# A nanobody against ribosomal protein bL27

An exposed phenylalanine, flanked by glycine and arginine, marks this site on large ribosomal subunit protein bL27. Nobody measured binding here: every structure and outcome is a computer prediction.

Target: MAHKKAGGSSRNGRDSEGRRLGVKKFGGEIVVSGNIILRQRGTKYHPGANVGLGKDHTIFATTPGNVKFHKGFRGRMFVSVVAEA

Starting nanobody: QVQLQESGGGLVQAGGSLRLSCTASGRTSGIYAMGWFRQAPGKEREFVATVSWSGDYTDYADSVKGRFTISRDNAKNTVYLQMNSLKPEDTAVYYCAAMGPGPTPTDPVESYWGQGTQVTVSS

The predicted pose of the binder on its target:
Amino acid sequence: MAHKKAGGSSRNGRDSEGRRLGVKKFGGEIVVSGNIILRQRGTKYHPGANVGLGKDHTIFATTPGNVKFHKGFRGRMFVSVVAEA
Amino acid sequence: QVQLQESGGGLVQAGGSLRLSCTASGRTSGIYAMGWFRQAPGKEREFVATVSWSGDYTDYADSVKGRFTISRDNAKNTVYLQMNSLKPEDTAVYYCAAMGPGPTPTDPVESYWGQGTQVTVSS
């Protein structure tokens, strides 16, 4: 687990590493467009339905609805938003 | 619902090529992946290839790697399967599939299937 600490001499900027990776919205939670669902370094989770993938691999909602974590083809993990009916 | 229409099947000699197309229509906004399966007579349906709607994930069955290429055109809700270096063993009905997350957060993921298109590879 990378650990960022501020200050001191040359330990400068733990920049983007000051952000906390991980799940920001759990399965079943309601989201609106633009909500960040999770932050990750790579694509441990792939973007599913009604979500986008940022350049930093952040997955965010593109539609209002409920967050769903699920497996896709061949066991790969996906995150989708189940849109309101 | 989601309706899938395949095209491009036919008869081809071994070593030849075919390109299959599959267009999704209906409520396609919930699709997160599309792909192809095939079923030869007397055998179970087997996975061939898939591509995620975002395009960040593709996968292939070992038996087709290097010969088949899946691609997508999301503007047309269409996936393509380019099949090169075809072998008699590739003879099957090819089915297009689409996957969605299900109607609610707790329901199972859903799959939608086309009617299939016959591919016959003669020696």
């Amino acid at each position: 687990m990378a650990h960022k600490k501020a200050g001191g001499s040359s330990r400068n900027g733990r920049d983007s590493e000051g952000r906390r990776l991980g799940v920001k919205k759990f399965g079943g939670e309601i989201v609106v467009s633009g909500n960040i669902i999770l932050r990750q370094r790579g694509t441990k989770y792939h973007p599913g339905a009604n979500v986008g993938l940022g350049k930093d691999h952040t997955i965010f909602a593109t539609t209002p609805g409920n967050v769903k974590f699920h497996k896709g083809f061949r066991g790969r993990m996906f995150v989708s938003v189940v849109a309101e009916a | 619902q989601v309706q899938l229409q395949e095209s491009g099947g036919g008869l081809v000699q071994a070593g030849g090529s075919l390109r299959l197309s599959c267009t999704a229509s209906g409520r396609t906004s919930g699709i997160y992946a599309m792909g192809w399966f095939r079923q030869a007579p007397g055998k179970e349906r087997e996975f061939v290839a898939t591509v995620s709607w975002s395009g960040d994930y593709t996968d292939y069955a070992d038996s087709v790697k290097g010969r088949f290429t899946i691609s997508r055109d999301n503007a047309k809700n269409t996936v393509y399967l380019q099949m090169n270096s075809l072998k008699p063993e590739d003879t099957a009905v090819y089915y297009c599939a689409a996957m969605g997350p299900g109607p609610t957060p707790t329901d199972p993921v859903e799959s939608y299937w086309g009617q299939g298109t016959q591919v016959t590879v003669s020696s």

Numbering runs sequentially along each chain, not by an antibody scheme. Residues belong to the nanobody unless marked as the target's. Each variant is compared with the incumbent, the best design so far.

## The CDR3 and CDR2 contacts

Problem: With glutamate in place of Pro101 and methionine in place of Pro103, is predicted binding stronger or weaker?

Solution: Weaker. Pro101 rests against target Ala49, Ser80 and Val82, while Pro103 only grazes that valine. The variant has no reliable pose, but charge may suit this largely nonpolar patch poorly.

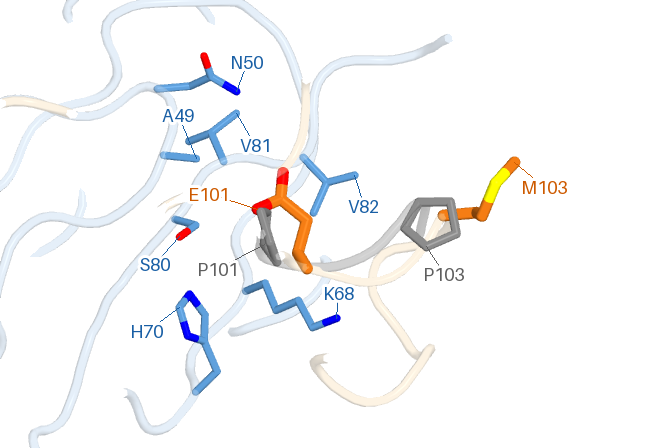
Glu101 and Met103 near target Ala49, Lys68, Ser80 and Val82, with old side chains gray, new ones orange and target residues blue. The close-ups each come from a single predicted structure, whose polar contacts are dashed; the description keeps to bonds found in a majority of the models.

Problem: With isoleucine in place of Thr50 and tryptophan in place of Asp56, would predicted binding suffer?

Solution: Yes, badly. Thr50 touches target Phe73, and Asp56 hydrogen-bonds to target His46. Tryptophan cannot reproduce a carboxylate's bonding, though without a dependable pose the cause is uncertain.

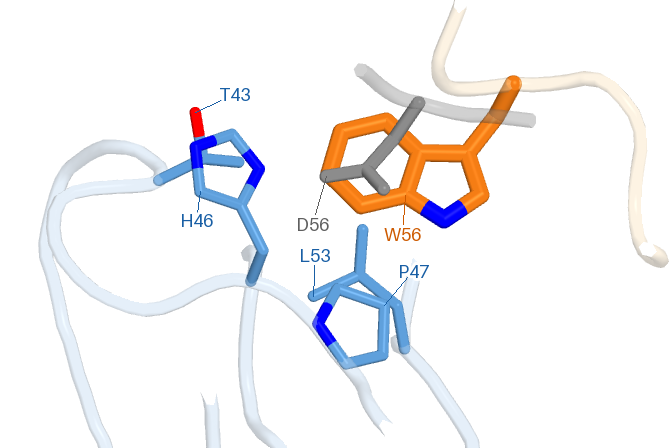
Tryptophan in place of Asp56, near target His46, Pro47 and Leu53.

Problem: My budget covers only predicted improvements. Does arginine in place of Ser29, with asparagine in place of Asp56, qualify?

Solution: It doesn't; predicted binding plunges. Ser29 only skims the target, and the variant finds no convincing pose. Both edits add net positive charge, perhaps unwelcome against a basic site.

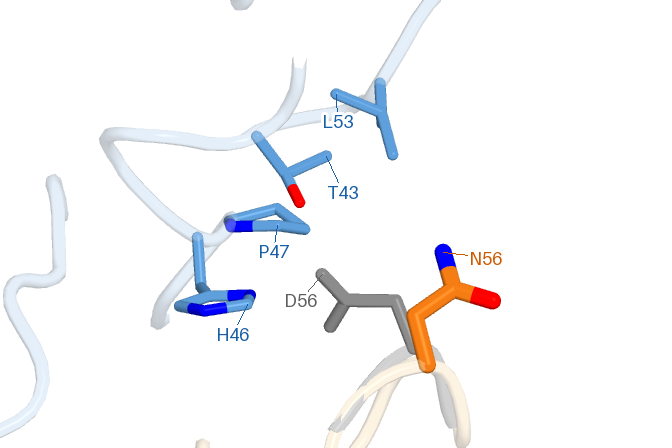
Asn56 near target His46 and Pro47, with the variant laid onto the earlier pose.

Problem: Does valine in place of Met99, with leucine in place of Gly102, give a stronger or weaker predicted binder?

Solution: Weaker. Met99 reaches target Phe73, which valine may be too short to do, and leucine restricts the loop more than glycine. No trustworthy pose settles the matter.

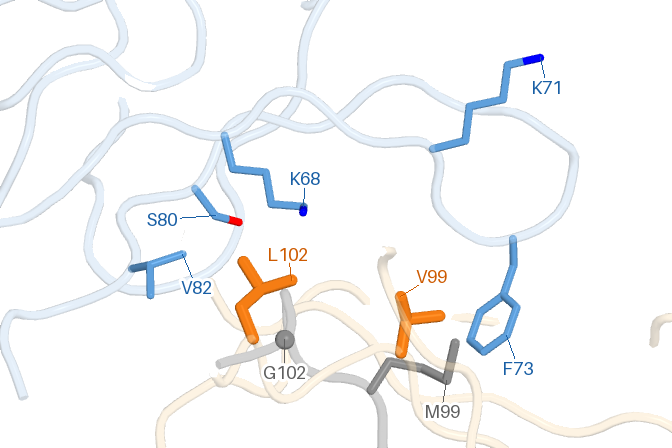
Val99 and Leu102 near target Lys68, Phe73 and Val82.

## Around the target's Phe73

Problem: Would leucine in place of Ala33 and arginine in place of Thr104 hurt predicted binding?

Solution: No, it improves, and both edits are carried forward. Ala33 meets only target Phe73; leucine also reaches target Gly72 and Phe78, plausibly burying more nonpolar surface. Tyr32 gains a hydrogen bond to target His70, while position 104 stays peripheral.

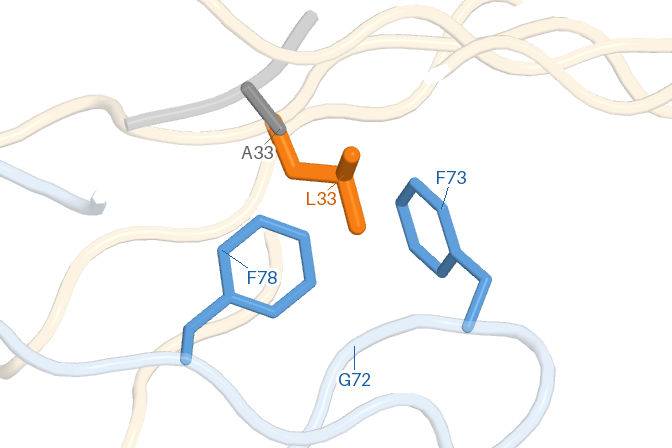
Leu33 beside target Gly72, Phe73 and Phe78.

Problem: Does leucine in place of Met99, with valine in place of Pro101, earn a spot on my budget?

Solution: It does; predicted binding rises, and this becomes the incumbent. Leu99 keeps methionine's contacts with target Gly72 and Phe73. Val101 trades target Ser80 for His70, and the backbone bond to target Lys68 passes from position 101 to Pro105. The loop may be better seated.

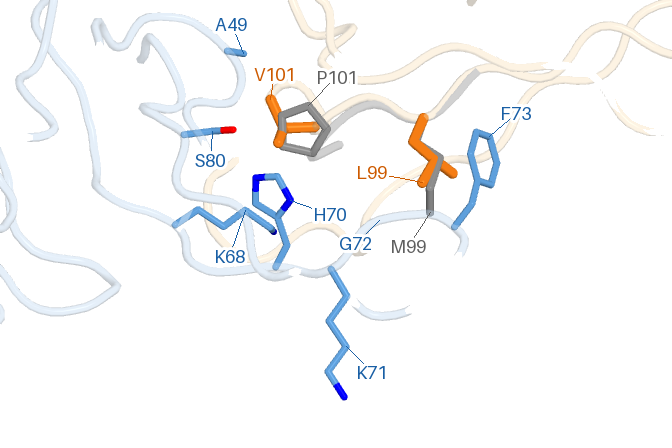
Leu99 and Val101 near target Lys68, His70, Gly72 and Phe73.

Problem: Is predicted binding stronger or weaker with isoleucine in place of Thr50 and valine in place of Leu99?

Solution: Much weaker. Ile50 makes fuller contact with target Phe73, but Val99 and Leu33 both lose target Gly72 and Phe73. Valine again looks too short, although isoleucine has also appeared in a poor variant before.

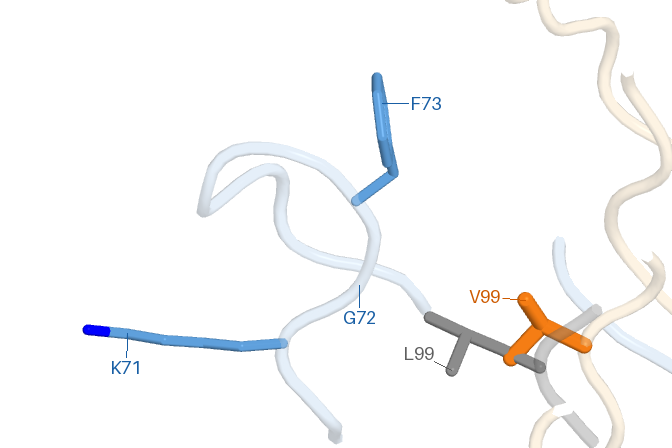
Val99 near target Lys71, Gly72 and Phe73.

## The target's His70 and its neighbours

Problem: Would phenylalanine in place of Tyr32 and proline in place of Gly102 harm predicted binding?

Solution: Yes, severely. Removing the hydroxyl ends hydrogen bonds to target His70 and the target Lys71 backbone. Pro102 meets target His70, the pose shifts, and Asp56 loses its bond to target His46. Proline's rigidity may drive the shift.

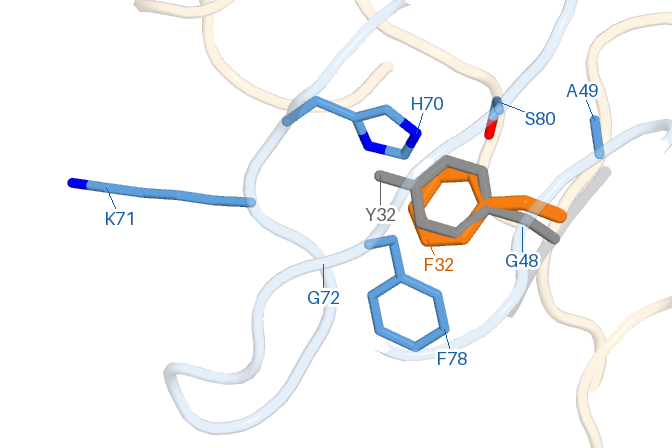
Phe32 among target Gly48, His70, Gly72 and Phe78.

Problem: Does phenylalanine in place of Tyr32, with alanine in place of Leu33, make the budget?

Solution: It does; predicted binding rises, and both edits stay. Phe32 picks up target Gly72 as Ala33 withdraws to target Phe73 alone, and Thr50 regains that ring. The hydroxyl is dispensable here, so the previous drop probably reflects Pro102 or the pairing of Phe32 with Leu33.

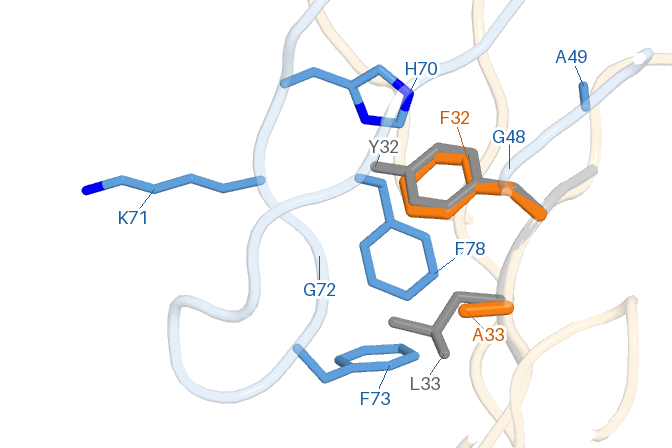
Phe32 and Ala33 near target His70, Gly72, Phe73 and Phe78.

Problem: With methionine in place of Leu99 and leucine in place of Val101, is predicted binding stronger or weaker?

Solution: Neither; it is comparable, and the incumbent stands. Met99 preserves leucine's contacts, while Leu101 exchanges target Lys68 for Ala49 and Ser80. Both positions seem to allow some nonpolar variety.

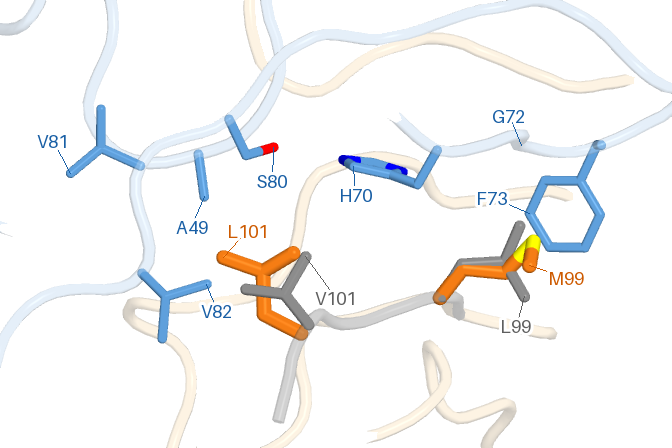
Met99 and Leu101 near target Ala49, His70, Phe73 and Val82.

Problem: Would serine in place of Trp53 and glycine in place of Val101 cost predicted binding?

Solution: Yes, heavily. Glycine gives up valine's packing against target Lys68, His70 and Val82. Trp53 has no stable target contact but may support CDR2, since Ser52 loses target Phe78 and Asp56 its hydrogen bond.

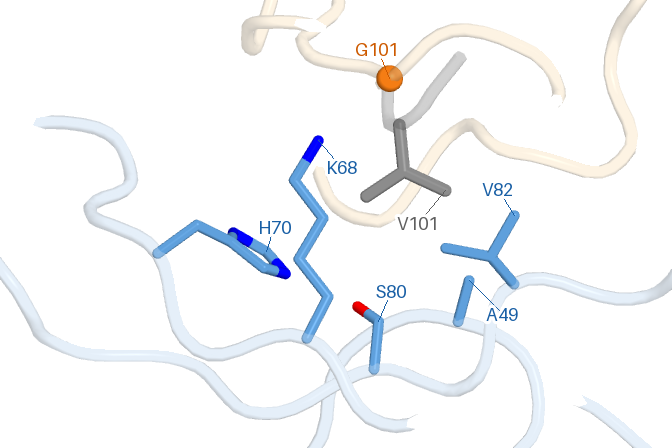
Gly101 near target Lys68, His70 and Val82.

Problem: Is arginine in place of Phe32, with leucine in place of Ser54, worth funding?

Solution: No; predicted binding falls steeply, with no credible pose. Ser54 merely brushes target Pro47, whereas Phe32 lies across target Gly48, His70 and Phe78, a surface that probably suits a flat ring better than a charged chain.

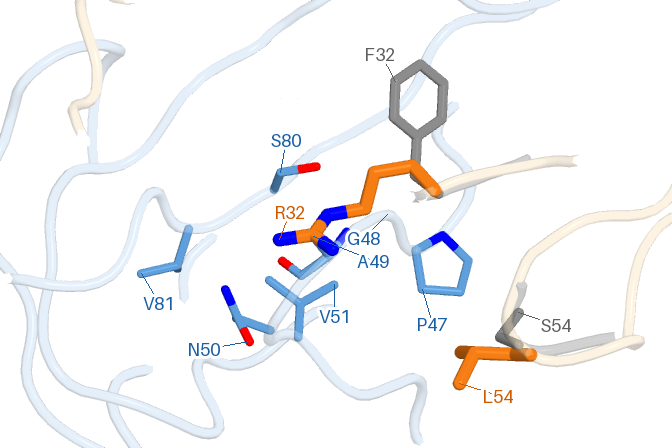
Arg32 and Leu54 near target Pro47, Gly48 and Ala49, with the variant laid onto the earlier pose.

## The Phe73 pocket and its rim

Problem: Do glycine in place of Ser29 and leucine in place of Ala97 make predicted binding stronger or weaker?

Solution: Stronger, and both join the incumbent. Position 29 stays marginal. Leu97 touches target Phe73 as alanine does, and Phe47 now meets that ring too, suggesting a snugger pocket.

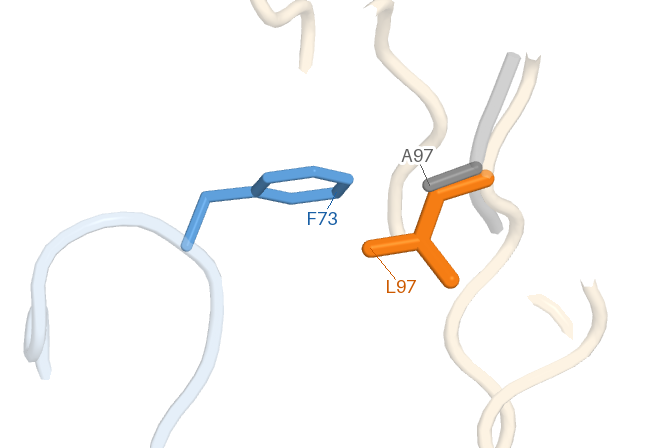
Leu97 against target Phe73.

Problem: Would predicted binding suffer with arginine in place of Thr50 and aspartate in place of Tyr57?

Solution: Yes, greatly. Asp57 forms a salt bridge with target Arg76 but surrenders tyrosine's packing there and on target His46. Arg50 sits near target Arg74 and Arg76, where repulsion may explain the shifted pose.

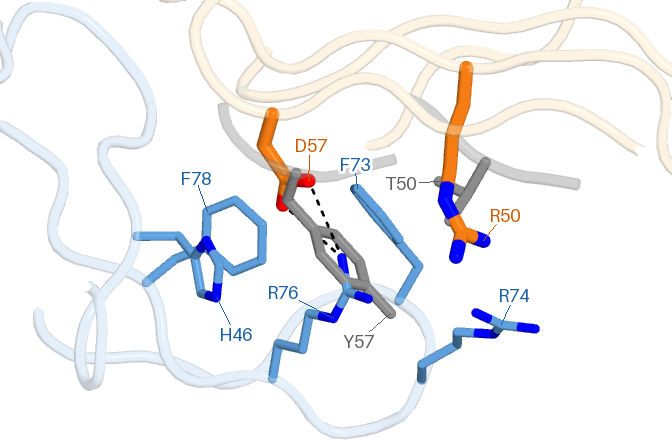
Arg50 and Asp57 near target His46, Phe73, Arg74 and Arg76.

Problem: Does histidine in place of Phe32, with tryptophan in place of Met34, qualify for funding?

Solution: It doesn't; predicted binding drops sharply, and the pose is unresolved. Histidine is more polar than the ring it replaces. Met34 hardly reaches target Phe73 and typically faces the nanobody core, which tryptophan could crowd.

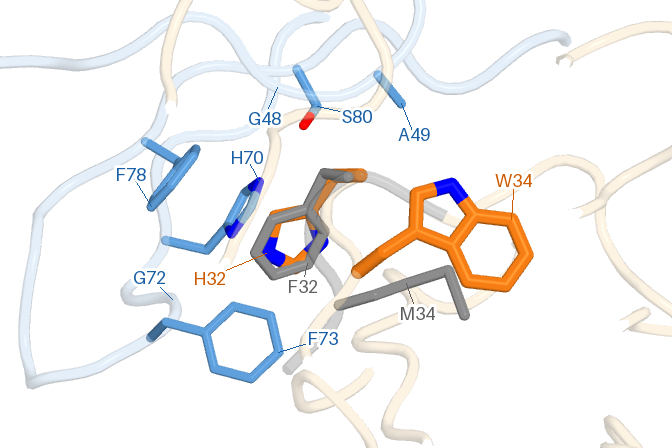
His32 and Trp34 near target His70, Phe73 and Phe78.

## Along the target's Asn66 to His70 strand

Problem: With isoleucine in place of Met34 and threonine in place of Val109, is predicted binding stronger or weaker?

Solution: Weaker. Position 34 remains marginal, but Thr109 loses valine's contact with target His70, hinting that a nonpolar group fits better there.

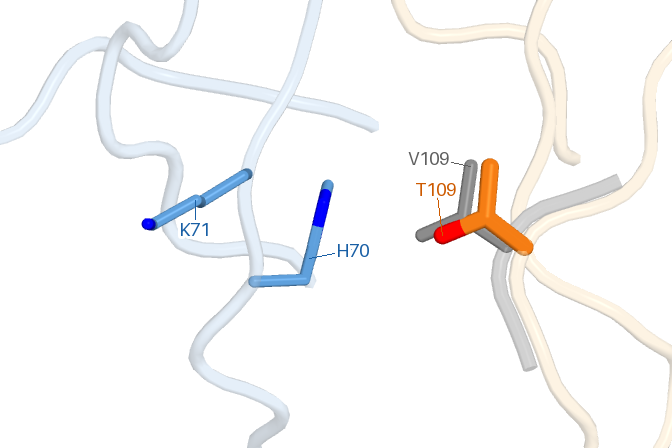
Thr109 near target His70 and Lys71.

Problem: Would serine in place of Gly29 and leucine in place of Val101 damage predicted binding?

Solution: No, it holds steady, and the incumbent remains. Leu101 adds target Ala49 and Ser80 without apparent benefit. Ser29 is as peripheral as glycine, suggesting that Leu97 supplied the earlier gain.

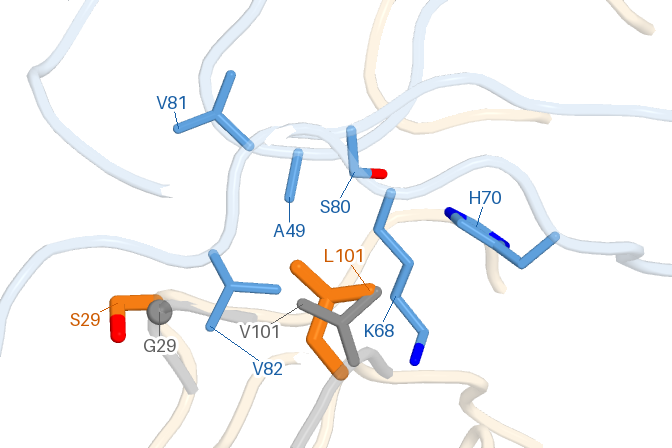
Ser29 and Leu101, with target Ala49, His70, Ser80 and Val82.

Problem: Should my budget cover tryptophan in place of Leu99 with glutamine in place of Pro105?

Solution: No; predicted binding is far lower. Trp99 keeps target Phe73 but loses target Gly72, and may displace Ala33 from the ring. Gln105 bonds to the target Val67 backbone, abandoning proline's contacts with target Asn66 and Lys68.

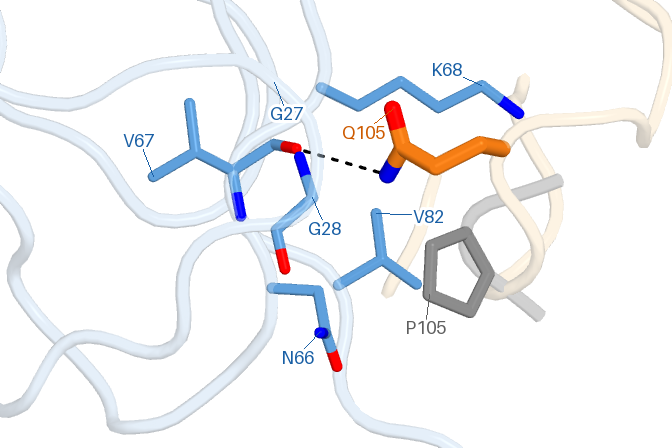
Gln105 near target Gly28, Asn66, Val67 and Lys68.

## What the target wants

The best design carries Gly29, Phe32, Leu97, Leu99, Val101 and Arg104. Its interface is confidently modelled, and its predicted binding far exceeds that of the starting nanobody.

Final nanobody: QVQLQESGGGLVQAGGSLRLSCTASGRTGGIFAMGWFRQAPGKEREFVATVSWSGDYTDYADSVKGRFTISRDNAKNTVYLQMNSLKPEDTAVYYCLALGVGPRPTDPVESYWGQGTQVTVSS

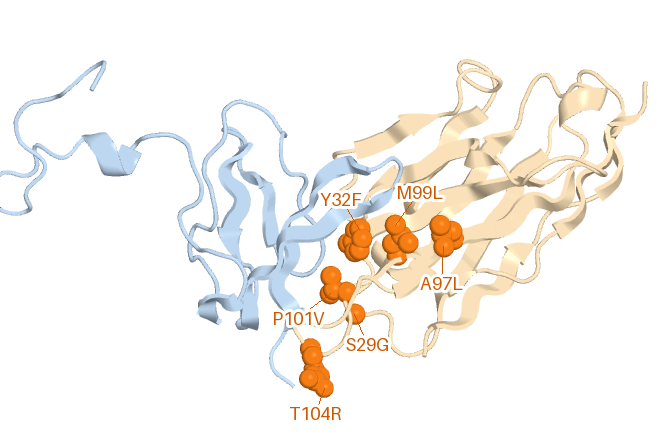
The final complex, with the target pale blue, the nanobody pale orange and side chains that differ from the start as orange spheres.

The predictions favor enclosing target Phe73 with Ala33, Phe37, Phe47, Thr50, Leu97 and leucine or methionine at 99. They favor phenylalanine at 32 across target His70 and Phe78, valine or leucine at 101, and valine at 109. Around the rim, the best design retains Asp56 at target His46, Tyr57 at target Arg76, Asp59 at target Arg74, and backbone bonds from Pro105 and Asp107 to target Lys68.

Because edits come in pairs, the cautions are inferences. The predictions disfavor positive charge near the target's arginines, polar side chains such as arginine or histidine at 32, valine or tryptophan at 99, glycine or glutamate at 101, and replacing Thr50, Asp56 or Gly102.